Researcher: The target is an FKBP-type peptidyl-prolyl cis-trans isomerase from Chitinophagaceae, possibly just one domain of it, and the binder is a nanobody.

Target sequence: MKKTLFVLLAGALVLSSCLKNNSTPACTDQKPEVEEASMLTFALTQGMTPTKDTLGILFQILQPGTTPLVSNTLDTVNIKYEGKLMSGSSFDKSDSTAAILVGQFVYGFQASLAKIGQGGRVKVVIPSYIAYGCQGSGPIPANSPVYFDITILKLGKKR

Starting nanobody: DVQLVESGGGSVQAGGSLRLSCAASGRISSDYIMAWFRQAPGKEREFVVAIYVRYGTTSYADSVKGRFTISVDNAKDTVYLQMNSLKPEDTAVYYCAAFDLSRSPTEQYGYWGLGTQVTVSS

Modelled complex:
Amino acid sequence: MKKTLFVLLAGALVLSSCLKNNSTPACTDQKPEVEEASMLTFALTQGMTPTKDTLGILFQILQPGTTPLVSNTLDTVNIKYEGKLMSGSSFDKSDSTAAILVGQFVYGFQASLAKIGQGGRVKVVIPSYIAYGCQGSGPIPANSPVYFDITILKLGKKR
Amino acid sequence: DVQLVESGGGSVQAGGSLRLSCAASGRISSDYIMAWFRQAPGKEREFVVAIYVRYGTTSYADSVKGRFTISVDNAKDTVYLQMNSLKPEDTAVYYCAAFDLSRSPTEQYGYWGLGTQVTVSS
């Protein structure tokens, strides 16, 4: 039985681009700098020795994988992953997925995939503004950075 | 850039105590997270403790909670790790690390010392 894959099948972000709710109060995403100390502390507890990219993602490439890298929203990936909140609570996990278009993931996850190729593994902590934002999603509260440990099992390049 | 030099390692019998020092070559800023890691032979480097200097908030690995204490002396630009009730499984090279939250992504984010050996005999 496949539980909802918040990163993969949580159409919340797909639906959020289409979703209009005039009764929902507007919210404002947090700047990633506000979240960075919490993100870095959590990354360290996960044994990471992270680097920070220009989006504010903290990451460590454990295995680069093979070239070519993920580079297109129309690329597909079969992945193994686990997602955690800064509290350490796991909110999603899969040992293997079906092929999924890269463009279906939240932007911070897409940027994380782009760091590696097939067989690659990366650990990331993604600031909320490029993950689930000030709205949150299911078990992910508003303004929550998220950790992912991602392995690309198979990469399908756009033709 | 910051250079970090660990000291205070050595050999001790189980149940004993050691205090590690990590001297920084420059000011330890309130924007730093200071951390200790350790690596035993044949094992991956593992997290021990971190402190966010500005607020003094700490995070400890479960294996060391209640036994180890991190502190920062800003007057001496030195980080300490007090290790009590030492066990043979605490045997490792201990590394100090500093992470500057004010740095841009194009600058070196984390700085590491060369490590100091701690050996705990049963």
């Amino acid at each position: 039985m496949k539980k909802t894959l918040f990163v993969l099948l949580a159409g919340a972000l797909v639906l959020s681009s289409c979703l209009k709710n005039n009764s929902t109060p507007a919210c404002t995403d947090q700047k990633p700098e506000v979240e960075e100390a919490s993100m870095l502390t959590f990354a360290l507890t996960q044994g990471m020795t992270p680097t920070k990219d220009t989006l504010g993602i903290l990451f460590q490439i454990l295995q680069p994988g093979t070239t070519p890298l993920v580079s297109n929203t129309l690329d597909t990936v079969n992945i193994k992953y686990e997602g955690k909140l800064m509290s350490g609570s796991s909110f999603d996990k899969s040992d293997s997925t079906a092929a999924i278009l890269v463009g279906q993931f939240v932007y911070g996850f897409q940027a994380s995939l782009a760091k590696i190729g097939q067989g690659g593994r990366v650990k990331v902590v993604i600031p909320s503004y490029i993950a689930y934002g000030c709205q949150g999603s299911g078990p992910i509260p508003a303004n929550s950075p998220v950790y992912f440990d991602i392995t690309i099992l198979k990469l399908g390049k756009k033709r | 850039d910051v250079q970090l030099v660990e000291s205070g390692g050595g050999s001790v019998q189980a149940g004993g105590s050691l205090r590690l020092s990590c001297a920084a070559s420059g000011r330890i800023s309130s924007d730093y997270i200071m951390a200790w890691f350790r690596q035993a032979p044949g094992k991956e480097r593992e997290f021990v403790v971190a402190i966010y200097v500005r607020y003094g908030t700490t995070s400890y690995a479960d294996s060391v909670k209640g036994r180890f204490t991190i502190s920062v002396d800003n007057a001496k630009d030195t980080v300490y790790l007090q290790m009590n009730s030492l066990k043979p499984e605490d045997t490792a090279v201990y590394y100090c690390a500093a992470f500057d939250l004010s740095r841009s992504p194009t600058e070196q984010y984390g700085y590491w010392g060369l490590g100091t050996q701690v050996t705990v005999s049963s």

What is the site like?

Modeller: A helical face of the target carries Glu36, Ala37, Leu40, Thr41, Leu44 and Thr45. Beside it, a stretch of loop and strand runs from Gly47 to Thr54, with Leu58 nearby. Numbering is sequential along each chain, without an antibody scheme. All structures and outcomes here are model predictions, plausible but unverified.

Researcher: The first step changes the binder at Ile33→Ser, Arg103→Asn and Tyr109→Asp. What is the expected affinity change?

Modeller: A large predicted decrease, with no reliable pose, so the start remains the incumbent. There, Ile33 in CDR1 touches target Ala37 and Leu40. In CDR3, Arg103 makes a backbone hydrogen bond to target Lys52, while Tyr109 hydrogen-bonds to target Glu36 and covers Leu40, Pro50, Thr51, Lys52 and Leu58. Putting a carboxylate on that largely nonpolar patch may be costly, but the changes aren't separated.

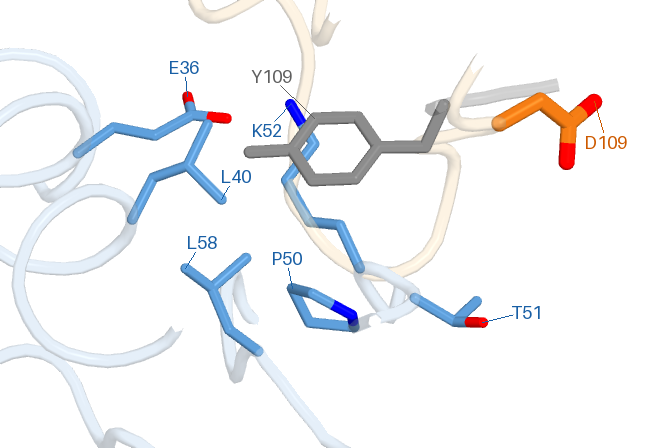
Tyr109→Asp overlaid on the earlier pose near target Glu36, Leu40 and Pro50, with the old side chain gray, the new orange and target residues blue. The close-ups each come from a single predicted structure, whose polar contacts are dashed; the description keeps to bonds found in a majority of the models.

Researcher: With Ile33→Val alone, would the binder lose grip?

Modeller: No, its predicted grip tightens, and this becomes the incumbent. Valine keeps the hydrophobic contact with target Leu40 and gives up Ala37. The contacts don't explain the gain.

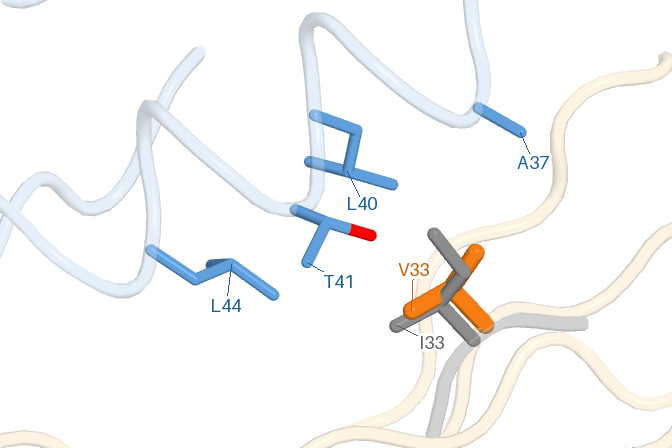
Ile33→Val beside target Ala37, Leu40, Thr41 and Leu44.

Researcher: Sort Tyr109→Leu: stronger binder, weaker binder or no change?

Modeller: Much weaker, as modelled. Leucine only grazes target Pro50, losing tyrosine's broad coverage and its hydrogen bond to Glu36. Binder Leu101 picks up target Leu40, apparently too little compensation. In this loop, leucine seems unable to reach the patch.

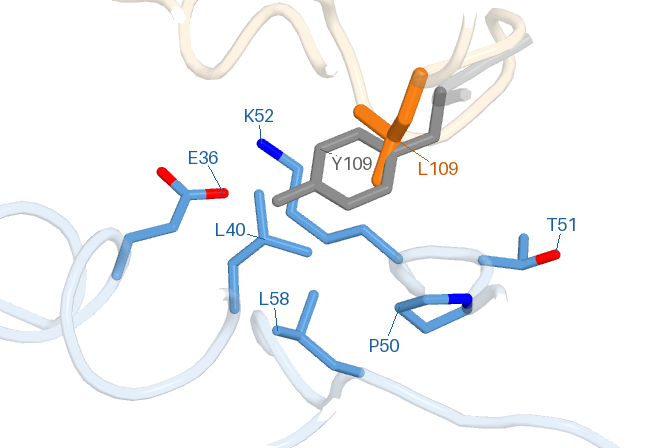
Tyr109→Leu near target Glu36, Leu40, Pro50 and Leu58.

Researcher: What should Ser59→Leu, in CDR2, do to affinity?

Modeller: The prediction is a large decrease. Serine just brushes target Thr41 and Thr45, whereas leucine rests against Thr45. That closer contact offers no clear reason for the loss.

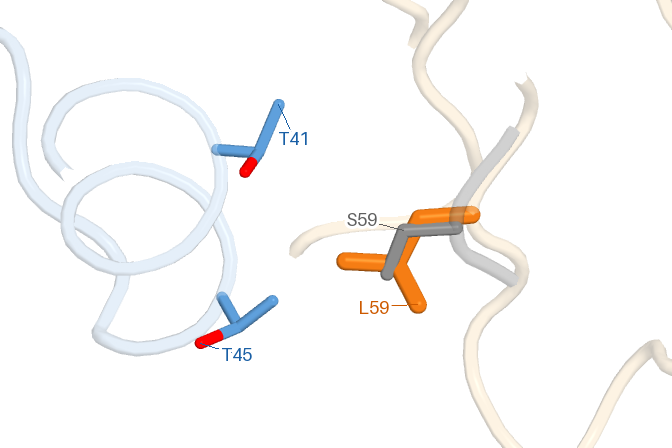
Ser59→Leu opposite target Thr41 and Thr45.

Researcher: Would Tyr52→Gln, also in CDR2, loosen the binder's hold?

Modeller: Yes, the computed hold loosens. Both side chains meet target Ala37, but binder Tyr109 loses contact with target Thr51. Flexible, polar glutamine may make a poorer cover for alanine's methyl group.

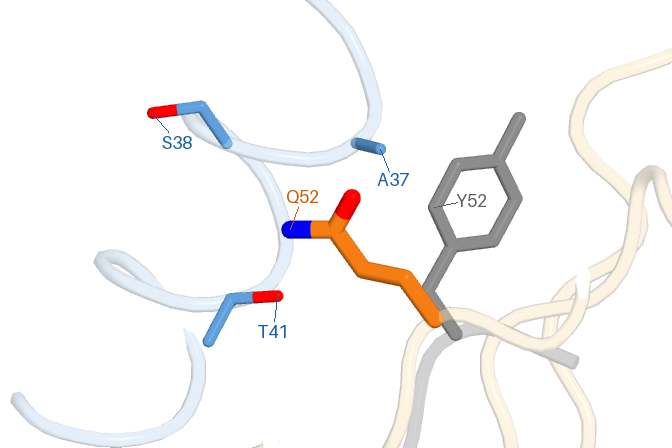
Tyr52→Gln near target Ala37, Ser38 and Thr41.

Researcher: Which bin for Ser59→Thr, Leu101→Phe and Tyr109→Trp together?

Modeller: A far weaker predicted binder, without a dependable pose. In the incumbent, Ser59 skims the target's helical threonines, Leu101 lies against target Glu36 and Ala37, and Tyr109 fills its patch. Every replacement is bulkier, so crowding is plausible, though I can't say where.

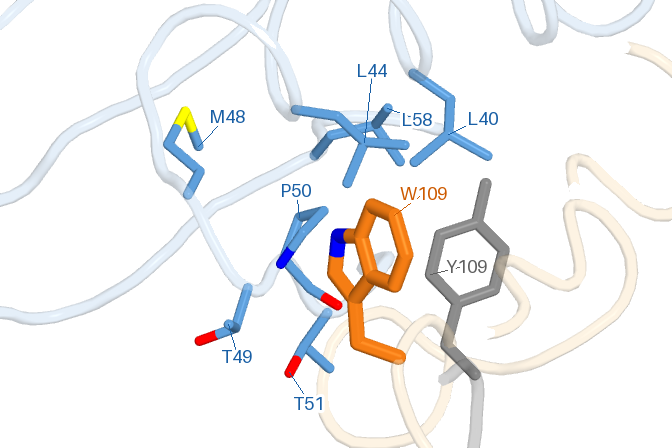
Tyr109→Trp overlaid on the earlier pose, near target Leu40, Leu44, Pro50 and Leu58.

Researcher: How does expected affinity move with Glu107→Gly, Gln108→Pro and Tyr109→Leu, all in CDR3?

Modeller: It rises sharply in the model, and all three enter the incumbent. Glu107 and Gln108 have no steady target contact. Now Gly107 hydrogen-bonds backbone to backbone with target Lys52, and Pro108 lightly touches Pro50 and Thr51. Leu109 lacks tyrosine's bond to target Glu36, but pairs backbones with Pro50 and nestles against Pro50 and Lys52.

Elsewhere, binder Ser104 gains hydrogen bonds to target Glu36 and Lys52, and binder Thr106 meets target Asp53. Binder Arg103 loses its bond to target Lys52, and binder Pro105 leaves target Asp53 and Thr54. Since Leu109 alone fares badly, flexible glycine and rigid proline probably reshape the loop so its backbone can follow the target's.

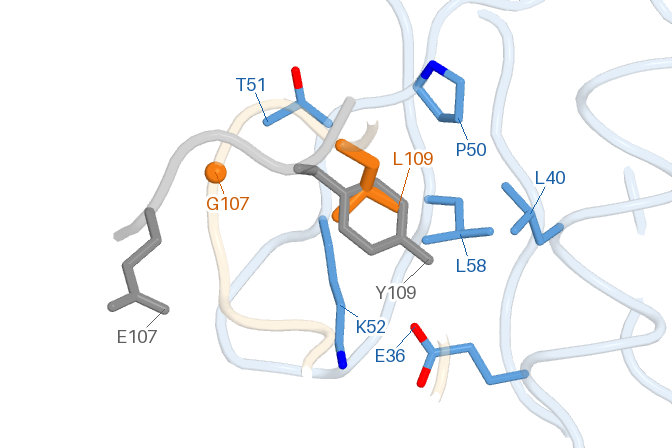
Tyr109→Leu and Glu107→Gly by target Glu36, Pro50, Thr51 and Lys52.

Researcher: Would Leu101→Asn, Thr106→Pro and Pro108→Met cost it grip?

Modeller: Yes, a great deal by prediction, and no trustworthy pose emerges. In the incumbent, Leu101 touches target Glu36 and Ala37, Thr106 touches Asp53 and Thr54, and Pro108 grazes Pro50 and Thr51. Relocating a proline could distort the loop, and asparagine removes nonpolar surface, but neither is tested alone.

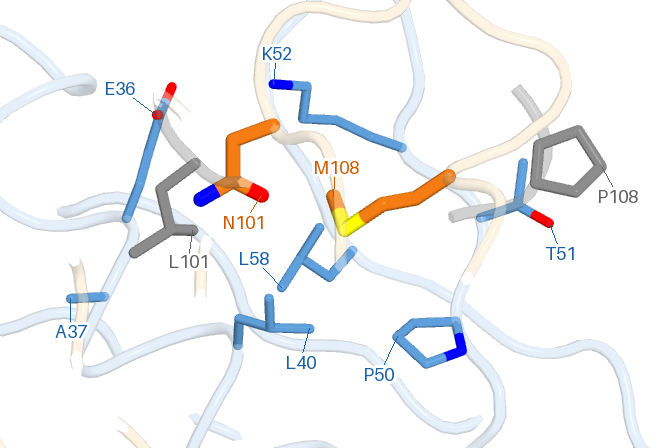
Leu101→Asn and Pro108→Met near target Glu36, Ala37, Pro50 and Thr51.

Researcher: Stronger, weaker or unchanged with Tyr52→Phe and Pro105→Ile?

Modeller: Predicted to be much weaker. Phenylalanine keeps the contact with target Ala37. Ile105 makes a backbone hydrogen bond to target Lys52, which proline only brushes, but binder Ser104 loses its bond to target Glu36 and its backbone bond to Lys52. Loop rearrangement may be responsible, though the missing tyrosine hydroxyl could also matter.

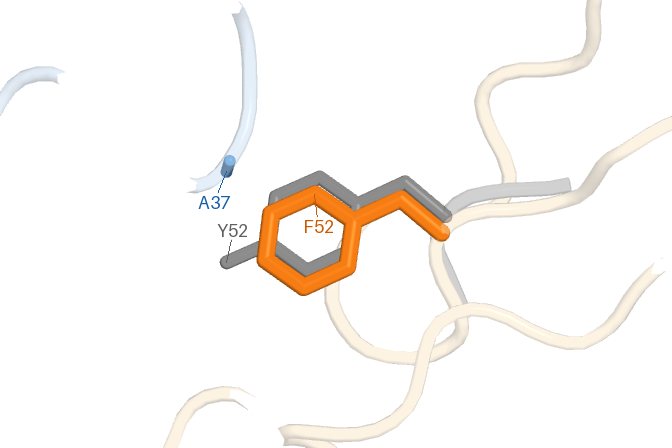
Tyr52→Phe beside target Ala37.

Researcher: What affinity change is expected from Val33→Ile with Leu109→Met?

Modeller: A predicted increase, making this the incumbent. Either residue at binder position 33 touches target Leu40. Methionine keeps leucine's backbone bond to target Pro50 and its contacts with Pro50 and Lys52, then adds Leu40, Thr51 and Leu58. Its long, flexible chain seems to refill the patch tyrosine covers in the starting design. That is the likelier source of the gain, although it isn't isolated.

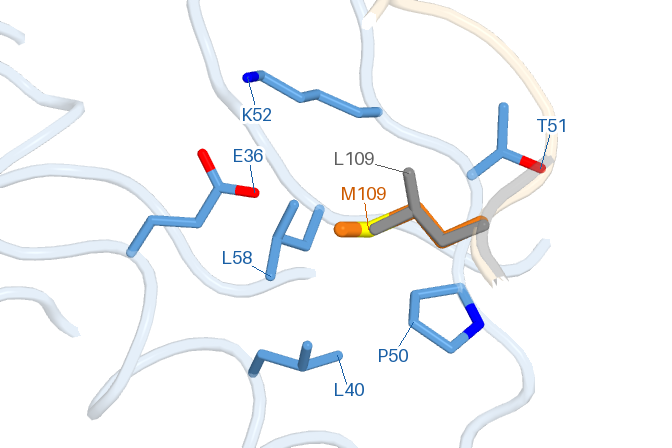
Leu109→Met among target Leu40, Pro50, Thr51, Lys52 and Leu58.

Researcher: Would the grip slacken with Tyr52→Trp and Met109→Gly?

Modeller: Yes, severely in the prediction, which finds no convincing pose. Glycine has no side chain to fill methionine's place between target Leu40, Pro50 and Leu58. Tryptophan also adds bulk where tyrosine meets target Ala37. Either could contribute.

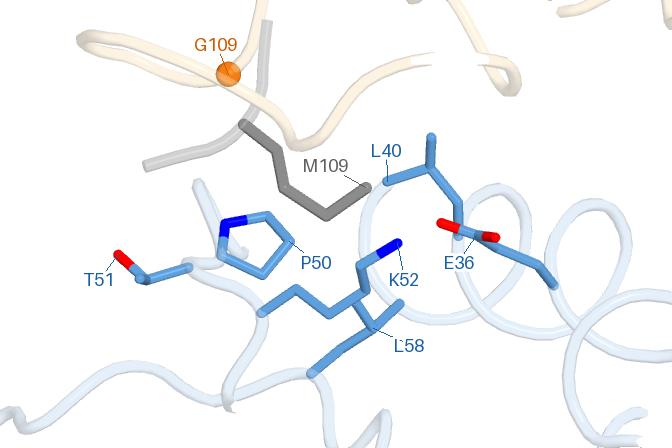
Met109→Gly near target Leu40, Pro50 and Leu58.

Researcher: Where would you sort Phe99→Ile, in CDR3?

Modeller: Among the much weaker predicted binders, with its placement uncertain. Phenylalanine lies across target Leu40 and Leu44. Isoleucine is also hydrophobic, but shorter and branched, so the ring's reach and shape probably matter. Here a lone change accounts for the loss.

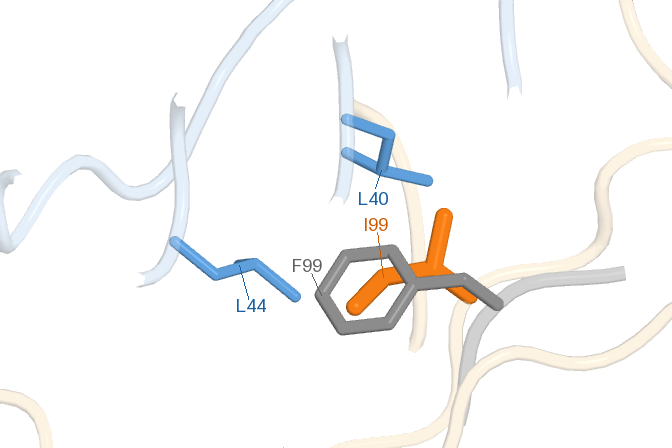
Phe99→Ile facing target Leu40 and Leu44.

Researcher: And the expected affinity with Ser59→Ala, Phe99→Glu and Met109→Phe?

Modeller: A steep computed drop, with no credible pose. Glutamate would bring charge to the target leucines that Phe99 covers, a likely penalty. A rigid ring may not fit methionine's space by target Pro50, and alanine alters a marginal contact with Thr41 and Thr45. Their separate effects are unknown.

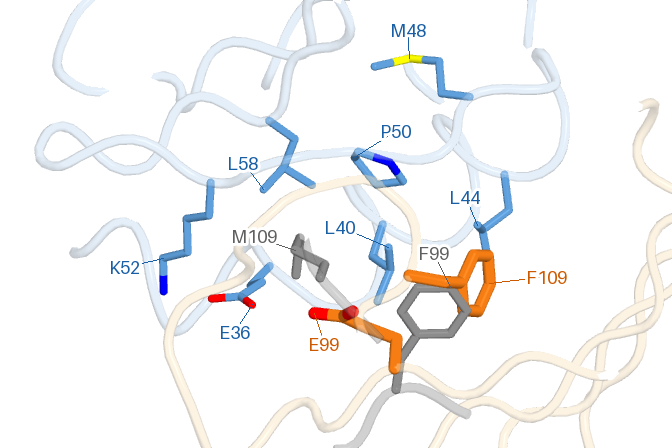
Met109→Phe and Phe99→Glu overlaid on the earlier pose, near target Leu40, Leu44, Pro50 and Leu58.

Researcher: Would it lose hold with Pro105→Glu, Gly107→Tyr and Pro108→Gly?

Modeller: Yes, the modelled hold is far looser. Tyr107 hydrogen-bonds to target Glu36 and touches Leu40, Lys52 and Leu58. Gly108 pairs backbones with target Pro50, and binder Leu101 gains target Glu36. However, Gly107's backbone pairing with target Lys52 disappears, and Glu105 finds no steady partner. Binder Ser104, Phe99 and Phe37 lose target Glu36, Leu40 and Gly47 respectively. The new contacts seem to displace more useful ones.

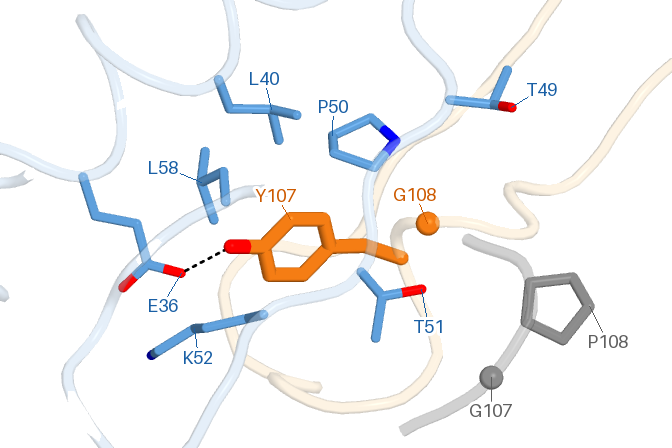
Gly107→Tyr and Pro108→Gly near target Glu36, Pro50 and Lys52, with the old binder overlaid on the new pose.

Researcher: Which bin takes Ile33→Pro with Ser104→Arg?

Modeller: Much weaker, the model predicts. Proline still touches target Leu40. Arginine forms a salt bridge with target Glu36, touches target Glu33 and keeps the backbone bond to Lys52, but loses serine's side-chain bond to that lysine. Binder Phe37 gains target Thr49, and binder Leu101 gains target Glu36. These contacts don't explain so large a loss, though proline might strain the binder's backbone.

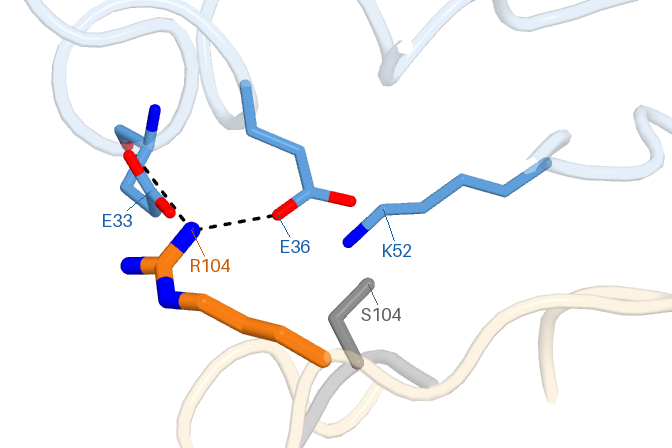
Ser104→Arg near target Glu33, Glu36 and Lys52.

Researcher: What is expected of affinity with Tyr52→Arg and Gly107→Phe?

Modeller: A large predicted fall, and the pose is unresolved. Arginine would put charge where tyrosine meets nonpolar target Ala37. Phenylalanine adds bulk where glycine pairs backbones with target Lys52, and may disrupt that close approach. Neither can be blamed alone.

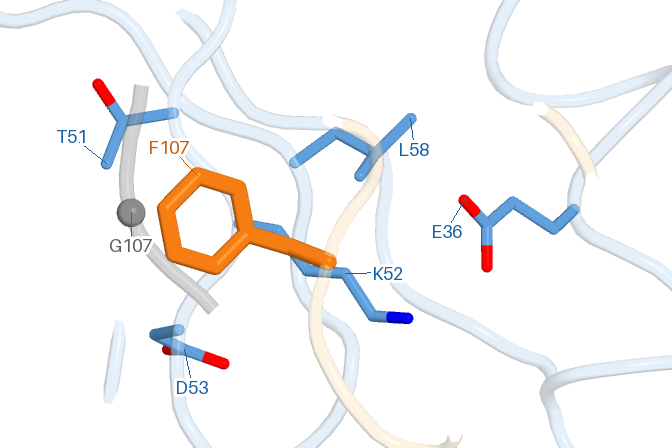
Gly107→Phe overlaid on the earlier pose, near target Glu36, Lys52 and Asp53.

Researcher: Which design is best overall?

Modeller: The incumbent from the Val33→Ile and Leu109→Met step: DVQLVESGGGSVQAGGSLRLSCAASGRISSDYIMAWFRQAPGKEREFVVAIYVRYGTTSYADSVKGRFTISVDNAKDTVYLQMNSLKPEDTAVYYCAAFDLSRSPTGPMGYWGLGTQVTVSS

It is predicted to bind far better than the start, with a confidently modelled interface. Its net changes are Glu107→Gly, Gln108→Pro and Tyr109→Met.

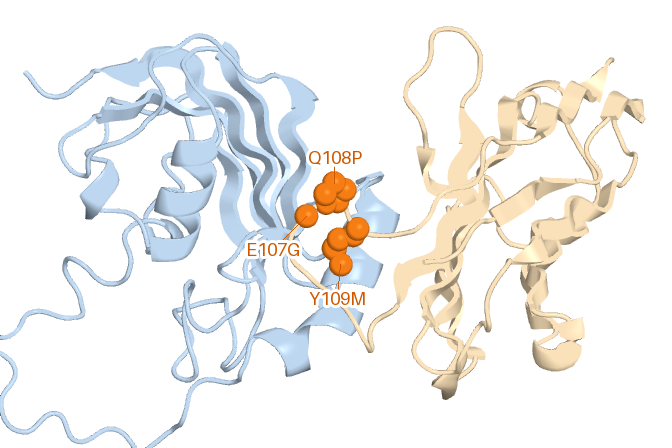
The whole final complex, target pale blue and binder pale orange, with side chains differing from the start as orange spheres.

Researcher: So what does this target want from a binder?

Modeller: The predictions favor hydrophobic cover for the target helix, notably binder Phe99 across target Leu40 and Leu44. Binder Ile33 or Val33 meets target Leu40, while binder Tyr52 and Leu101 meet target Ala37. The framework's aromatic Phe37, Phe47 and Trp112 together cover target Leu44, Thr45, Gly47 and Thr49.

They also favor a CDR3 that pairs backbones with target Pro50 and Lys52. That means Gly107 and Pro108 together, a long nonpolar Met109 reaching target Leu40 and Leu58, and a small polar Ser104 bonding to target Glu36 and Lys52.

On the binder, they argue against isoleucine at 99, leucine at 59, glutamine at 52, and leucine at 109 without the neighboring loop changes. Less certainly, since these come only in combinations, avoid charge on the hydrophobic patches, bulk at 104 or 107, and removing the CDR3 prolines.